# Nanobody replacements against a Clostridium nucleotidyltransferase substrate binding protein

The target was a nucleotidyltransferase substrate binding protein from Clostridium.

Target sequence: MGKRLGEKVSDFVKALARLDEALKKDITDDIIIDGIIQRFEFTFEQSWKVMKSYLEEQGIIDEEISPRSTIKIAYKHKIIVDGEIWIEMMLDRNRTSHMHDETIGRNIVERIRKSYIAEFNNLKAFLQTY

Starting nanobody, numbered sequentially along the chain: EVQLVESGGGLVQAGGFLRLSCELRGSTYSIYAMAWFRQAPGKEREFVAGMTEGAEYAEFVKGRFTISRDNAKSTVYLQMSSLKPEDTAIYFCARLSLLDDDGPPTRVLYWGRGTQVTVSS

Folding the sequences together gives this model.
């Protein structure tokens, strides 16, 4: 594992751990919801960047690509398990930048708990056994 | 389990209107990529309207139908107006693939059970 990829893996794992800790808190308080969403945003950013770095190190890509293209290629190469969920994450990440609706925020948190965490952990497991 | 629950079908006179609803239940999946299809007796199931980032419509709709969504209720709607007897069909809600972002949104991951629309002359 190259030095750049190793740093990206470390950053992603740290981000995921912080998200996991936030998800254990009582979500009755809207501030906790906001904290979970911010940590989700950062974890997603680290996750697609580590996928991109992995693809570059493997020689699969040699140019700048979008988060969507990164996810599609990562799914094709079996780096991630469920490409549909990863695109859904990306769309939720895009929505959080302008979010003022608590109902939307709580729906995103529910998707993080029930779907997105599993996909982040699958990527972590892949990277740690590489 | 993913469940798509359609409602709002029924019998209506030609020229009338109906509003179909489709609620996504039993899953945390979003409604970012949803569509309506229909199937008349003896015909193939055909695309009616889809909604991803924007709305797309089959040519036979001709501005008579409008697709919309309410993310808070996890519900997609089909507002149908100027109904014709040829619109008589079972209408199906569908959850589409997000990975397929080229062309009309036709790749279906999950189907609803359908709701009957009958337009009498």
């Amino acid at each position: 594992m190259g030095k750049r990829l190793g740093e990206k893996v470390s950053d992603f794992v740290k981000a995921l751990a912080r998200l996991d800790e936030a998800l254990k808190k009582d979500i009755t308080d809207d501030i906790i919801i906001d904290g979970i969403i911010q940590r989700f945003e950062f974890t997603f950013e680290q996750s697609w960047k580590v996928m991109k770095s992995y693809l570059e190190e493997q020689g699969i890509i040699d140019e700048e690509i979008s988060p969507r293209s990164t996810i599609k290629i990562a799914y094709k190469h079996k780096i991630i398990v469920d490409g549909e969920i990863w695109i859904e994450m990306m769309l939720d990440r895009n929505r959080t930048s302008h979010m003022h609706d608590e109902t939307i925020g709580r729906n995103i948190v529910e998707r993080i708990r029930k779907s997105y965490i599993a996909e982040f952990n699958n990527l972590k497991a892949f990277l740690q056994t590489y | 389990e993913v469940q798509l629950v359609e409602s709002g079908g029924g019998l209506v006179q030609a020229g009338g209107f109906l509003r179909l609803s489709c609620e996504l239940r039993g899953s945390t999946y979003s409604i970012y990529a949803m569509a309506w299809f229909r199937q008349a007796p003896g015909k193939e199931r055909e695309f009616v309207a889809g909604m991803t980032e924007g709305a797309e419509y089959a040519e036979f709709v001709k501005g008579r139908f409008t697709i919309s969504r309410d993310n808070a209720k996890s519900t997609v709607y089909l507002q149908m107006s100027s109904l014709k007897p040829e619109d008589t069909a079972i209408y199906f809600c569908a959850r589409l693939s997000l990975l397929d972002d080229d062309g009309p949104p036709t790749r279906v991951l999950y189907w609803g059970r359908g709701t009957q629309v009958t337009v009498s002359s």

All structures, and all judgements of whether binding rose, fell or held steady, were computed rather than measured.

## Thr28 to Gln and Tyr32 to Phe

Changing Thr28 to Gln and Tyr32 to Phe in CDR1 gave a better predicted binder. Thr28 had touched target Lys114 and hydrogen-bonded to target Ser115, whereas Gln28 lay against target Ile85 and made a backbone hydrogen bond with Ser115. Without its hydroxyl, the ring at 32 exchanged target Leu91 for Glu88, Asp92, Arg95 and Arg111. Neither replacement could be credited alone, and both entered the baseline.

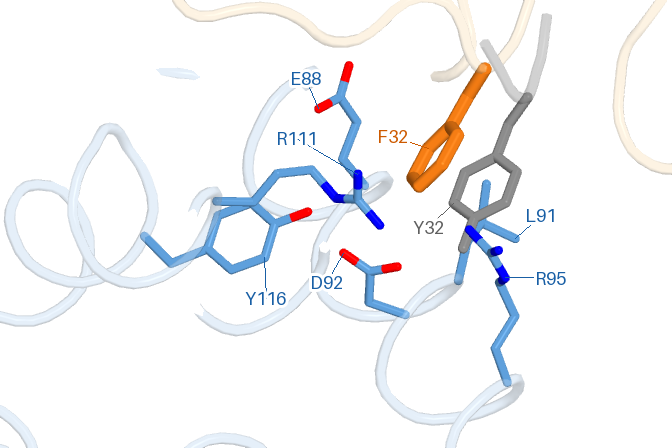
Tyr32 to Phe, with the old side chain gray, the new one orange and target residues, including Glu88, Leu91 and Arg111, blue. Throughout, dashed lines are the polar contacts of just the one model drawn; the discussion ignores those that don't recur across predictions.

## Tyr29 to Phe

Predicted affinity was lower with Tyr29 to Phe. In the baseline, this CDR1 tyrosine hydrogen-bonded to target Asp82 and rested against Asp82, Glu84 and Ile85. Phenylalanine contacted target Glu88 instead, and binder Gln28 lost its backbone bond. The hydroxyl may have helped position the ring and its loop, and tyrosine stayed.

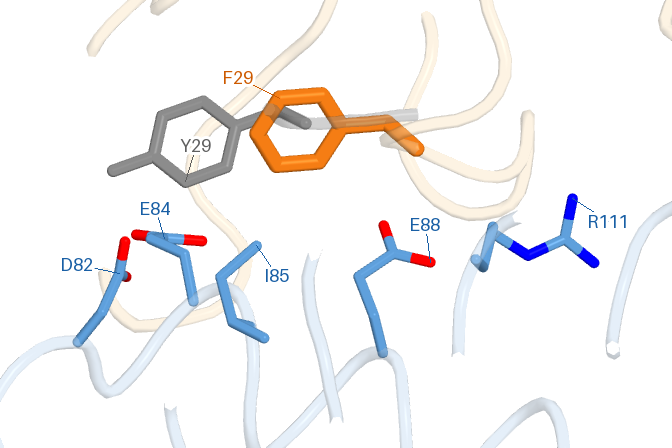
Tyr29 to Phe beside target Asp82, Glu84, Ile85 and Glu88.

## Ser97 to His

The modelled interface deteriorated sharply with Ser97 to His in CDR3, so the baseline stood. Both residues hydrogen-bonded to target Glu84. The losses appeared in CDR1, where the bonds from Gln28 to target Ser115 and from Tyr29 to target Asp82 disappeared. The bulkier ring may have disturbed the fit, though the contacts did not explain so large a drop.

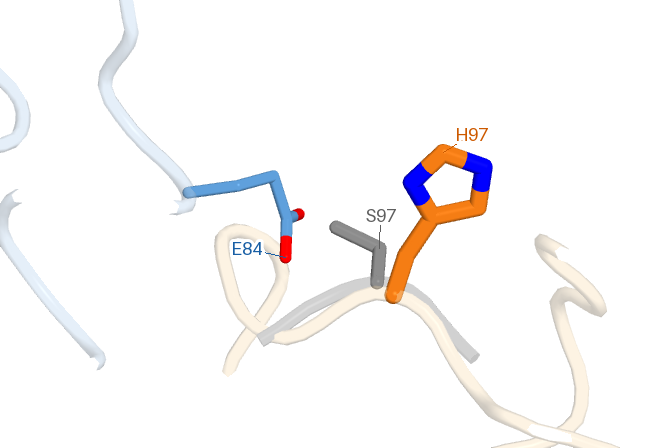
Ser97 to His beside target Glu84.

## Ser30 to Thr, Arg95 to Lys and Ser97 to Gly

The variant combining Ser30 to Thr, Arg95 to Lys and Ser97 to Gly was predicted to bind more tightly. In CDR1, Thr30 preserved serine's backbone and side-chain hydrogen bonds to target Glu88 and, with its extra methyl group, added packing against Glu88 and Arg111. In CDR3, Lys95 preserved the salt bridge to target Glu88, while Gly97 gave up the bond to target Glu84.

Binder Ser27 also gained contact with target Glu110 and Lys114. The CDR1 bonds to target Asp82 and Ser115 were lost here too, so neither appeared indispensable. Closer packing plausibly helped, but no replacement was isolated. All three were carried forward.

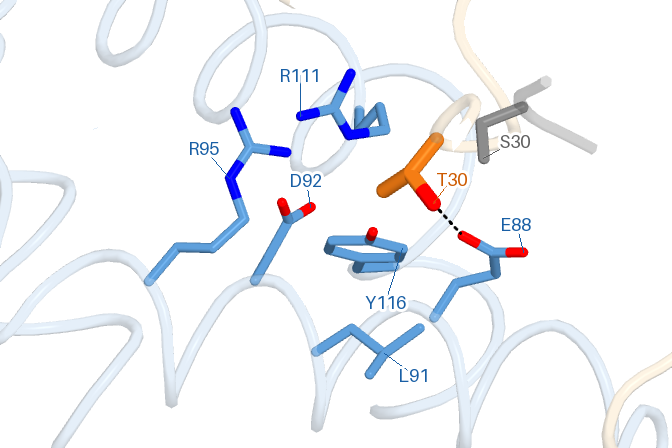
Ser30 to Thr among target residues including Glu88, Leu91 and Arg111.

## Ser27 to Lys and Tyr29 to His

Together, Ser27 to Lys and Tyr29 to His made a far poorer predicted binder. The nanobody shifted on the target. Lys27 lost serine's contacts with target Glu110 and Lys114, and His29 left target Ile85 and Glu88 for a backbone bond with Ser115. Binder Thr30 also lost its backbone bond to target Glu88. New contacts elsewhere apparently could not compensate, and the pair was dropped.

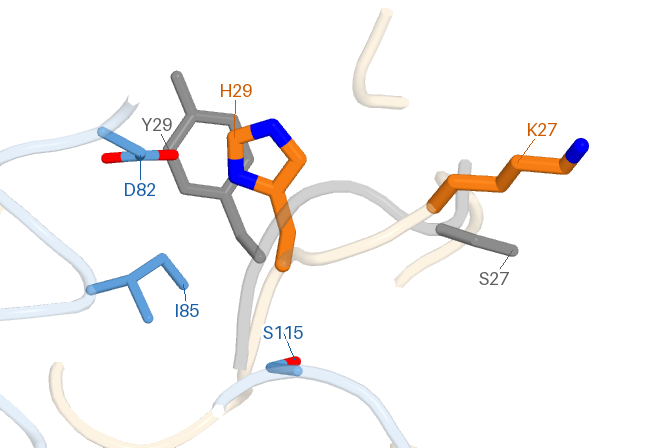
Tyr29 to His and Ser27 to Lys, with the old binder overlaid on the new pose and target Asp82, Ile85 and Ser115 drawn.

## Tyr29 to Leu and Asp102 to Arg

Pairing Tyr29 to Leu with Asp102 to Arg was predicted to be deleterious. Leucine still touched target Glu88 but no longer reached Ile85. In CDR3, Asp102 had formed a salt bridge with target Lys72, while the positively charged arginine found no lasting partner. Either loss could have been responsible, and neither replacement was kept.

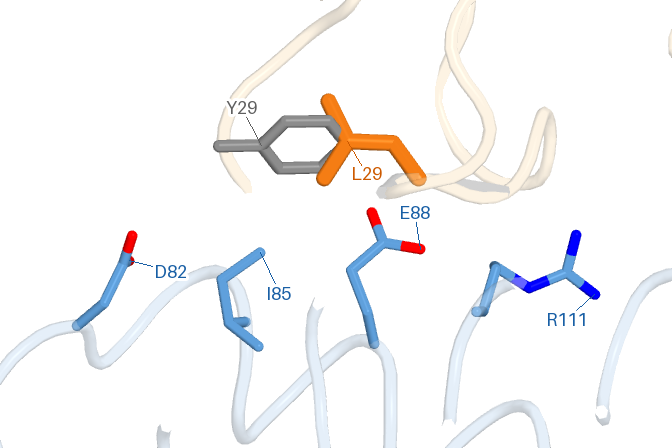
Tyr29 to Leu near target Asp82, Ile85, Glu88 and Arg111.

## Thr30 to Asp, Asp100 to Gln and Asp101 to Trp

Predicted affinity was far lower after Thr30 to Asp, Asp100 to Gln and Asp101 to Trp, and the variant was discarded. It could not be placed reliably on the target, so its contacts were unknown. Aspartate at 30 would put a negative charge where threonine had bonded to target Glu88. The CDR3 replacements removed negative charges that had loosely faced target Arg68 and Lys72. Both explanations remained tentative.

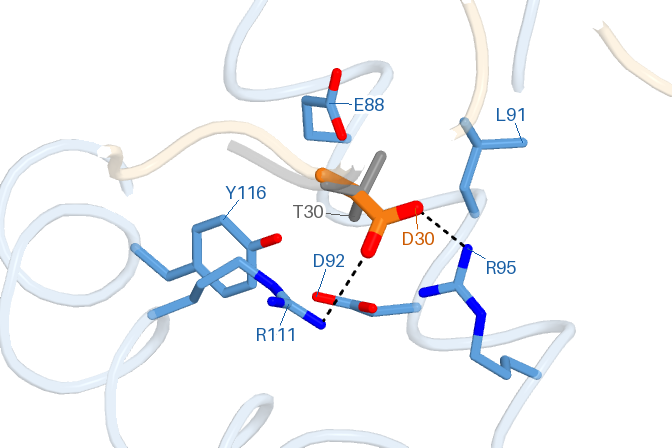
Thr30 to Asp, shown with target residues including Glu88, Asp92 and Arg111.

## Ser27 to Glu and Phe32 to Val

With Ser27 to Glu and Phe32 to Val, the nanobody was predicted to bind much more weakly. Where serine had rested against target Glu110 and Lys114, glutamate brought its negative charge close to Glu110, suggesting repulsion. Val32 touched target Leu91, as Phe32 did in this baseline, although its smaller size might also have mattered. The baseline was unchanged.

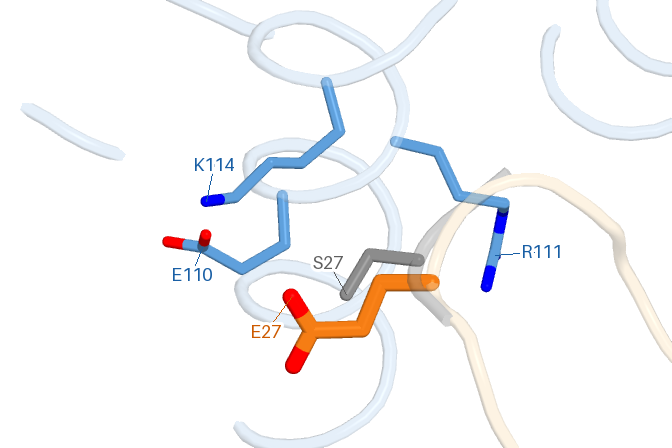
Ser27 to Glu beside target Glu110, Arg111 and Lys114.

## Ser27 to Pro and Tyr29 to Asn

Ser27 to Pro with Tyr29 to Asn yielded a poorer predicted binder and was set aside. Pro27 lost contact with target Glu110 and Lys114. Asn29 gave up tyrosine's packing against target Ile85 and Glu88 and only grazed Lys114 and Ser115. Binder Thr30 lost its backbone bond as well. Proline's rigidity, the missing aromatic ring or both may have displaced CDR1.

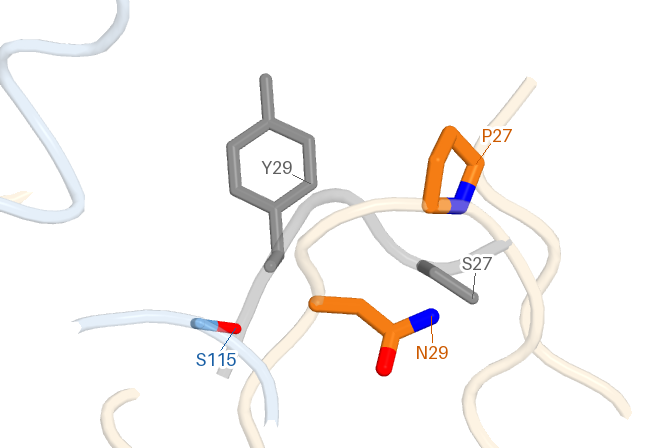
Tyr29 to Asn and Ser27 to Pro, with the old binder overlaid on the new pose and target Ser115 drawn.

## Ser27 to Asn

The modelled interface improved with Ser27 to Asn, which joined the baseline. Asparagine retained the contacts with target Glu110 and Lys114, and binder Gln28 regained its backbone bond with target Ser115. A compact, neutral amide probably suited these oppositely charged neighbours and helped the loop settle.

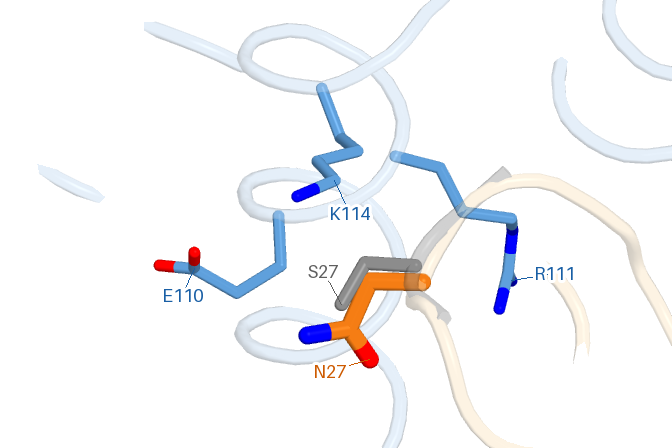
Ser27 to Asn beside target Glu110, Arg111 and Lys114.

## Asn27 to Ser and Thr30 to Ser

Reverting Asn27 to Ser and Thr30 to Ser was predicted to be deleterious. Ser27 touched target Lys114 but not Glu110, and binder Gln28 lost its backbone bond. Ser30 still hydrogen-bonded to target Glu88 but lacked threonine's packing against Glu88 and Arg111. This fitted a role for the methyl group, although the change at 27 alone might have explained the decline. Asn27 and Thr30 stayed.

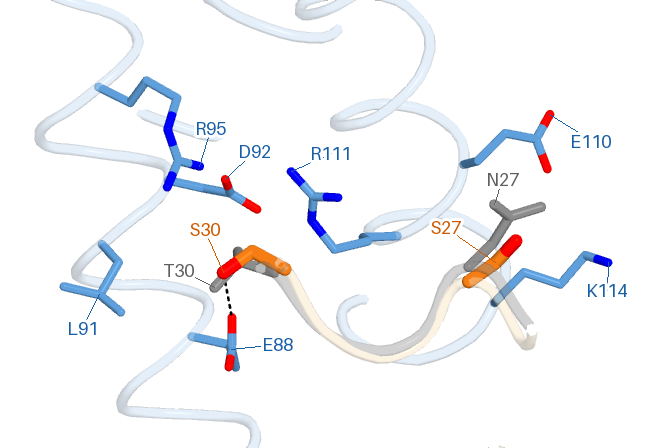
Thr30 to Ser and Asn27 to Ser with target residues including Glu88, Glu110, Arg111 and Lys114.

## Gln28 to Tyr

Gln28 to Tyr was predicted to be neutral, and glutamine remained in the baseline. Tyrosine kept the backbone bond with target Ser115, which needs no particular side chain, and leaned against Lys114 instead of Ser115. New hydrogen bonds from binder Gly26 to target Lys114 and from binder Asn71 to target Arg95 brought no clear net gain.

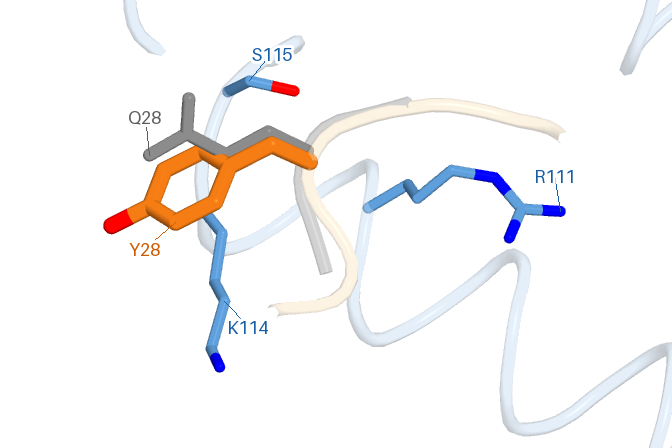
Gln28 to Tyr near target Arg111, Lys114 and Ser115.

## Asn27 to Leu

The Asn27 to Leu variant was predicted to bind more weakly and was not kept. Leucine maintained contact with target Glu110 but lost Lys114, and the backbone bond between binder Gln28 and target Ser115 disappeared. Since leucine and asparagine are similar in size, polarity seemed to matter beside this charged patch.

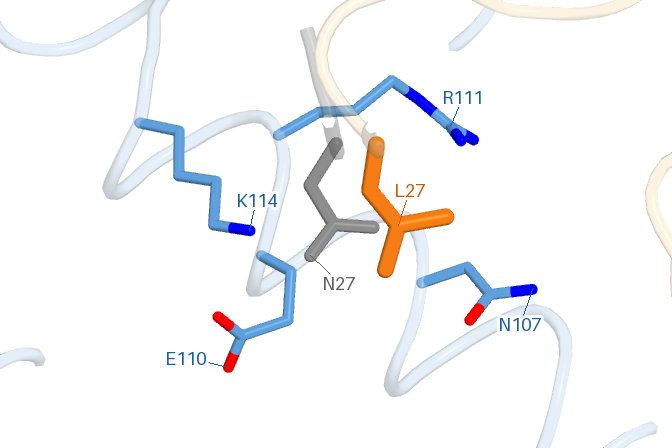
Asn27 to Leu near target Asn107, Glu110, Arg111 and Lys114.

## Gly26 to Ala

Changing Gly26 to Ala lowered predicted affinity. Glycine had only brushed target Lys114, and alanine made no persistent contact. Further along CDR1, Gln28 lost its bond with target Ser115, and Thr30 lost contact with target Arg111. Glycine, which was retained, may have allowed a backbone shape less accessible to alanine.

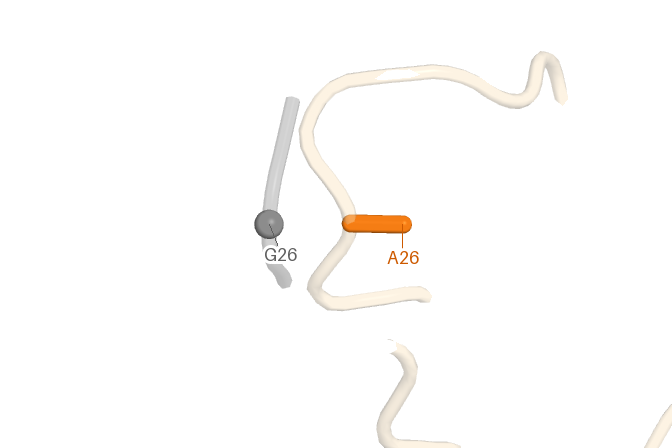
Gly26 to Ala, with no target residue near enough to be drawn.

## Gln28 to Thr

Predicted affinity was about the same with Gln28 to Thr, so the baseline stood. Threonine lost the backbone bond with target Ser115 and only skimmed the surface. However, binder Gly26 gained a backbone bond with target Lys114, and binder Asn27 bonded to target Glu110 and the backbone of Asn107, perhaps compensating. This neutral reversion hinted that Phe32 had driven the first gain, though the surrounding sequence had since changed.

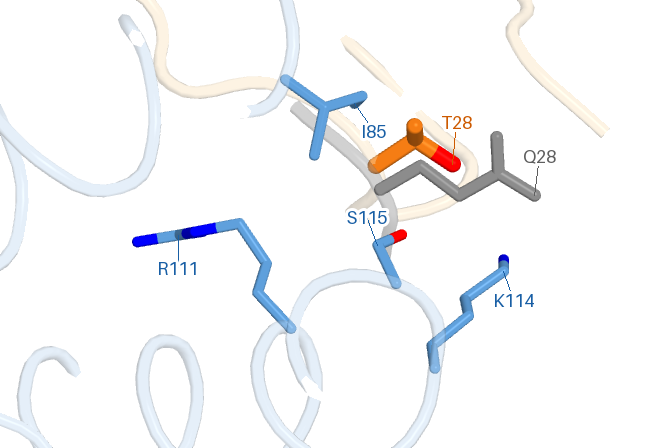
Gln28 to Thr near target Ile85, Arg111, Lys114 and Ser115.

## The resulting design

The best design carried Ser27 to Asn, Thr28 to Gln, Ser30 to Thr, Tyr32 to Phe, Arg95 to Lys and Ser97 to Gly. It was a far better predicted binder than the starting nanobody, with a confidently modelled interface.

Final sequence: EVQLVESGGGLVQAGGFLRLSCELRGNQYTIFAMAWFRQAPGKEREFVAGMTEGAEYAEFVKGRFTISRDNAKSTVYLQMSSLKPEDTAIYFCAKLGLLDDDGPPTRVLYWGRGTQVTVSS

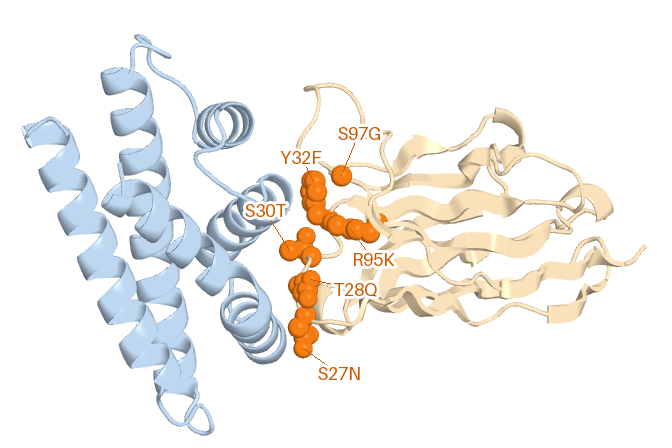
The whole final complex, with the target pale blue, the binder pale orange and side chains that differ from the start as orange spheres.

## What this target wants from a binder

The predictions favored hydrogen bonding and positive charge around target Glu88, supplied by binder Thr30 and Lys95. Aromatic rings lay alongside, with Tyr29 on target Ile85 and Glu88, and Phe32 on target Leu91. Beside target Glu110 and Lys114, the favored arrangement was a neutral, polar asparagine at 27 preceded by glycine. Position 28 tolerated glutamine, tyrosine or threonine.

In CDR3, Leu98 and Leu99 provided hydrophobic packing around target Ile87, with Leu99 also reaching target Tyr75. Binder Arg107 and Leu109 engaged target Glu84, Asp100 made a backbone bond with target Lys72, and framework Ala72 met target Thr103 and Asn107. These roles rested on modelled contacts, since none of those binder residues was replaced alone.

The predictions argued against removing the Tyr29 hydroxyl, enlarging Gly26, or placing leucine at 27 or histidine at 97, where small residues fared better. Less certainly, because the replacements came in combinations, they disfavored acidic side chains at 27 and 30, lysine or proline at 27, smaller residues at 29 and 32, and loss of the CDR3 aspartates facing target Arg68 and Lys72.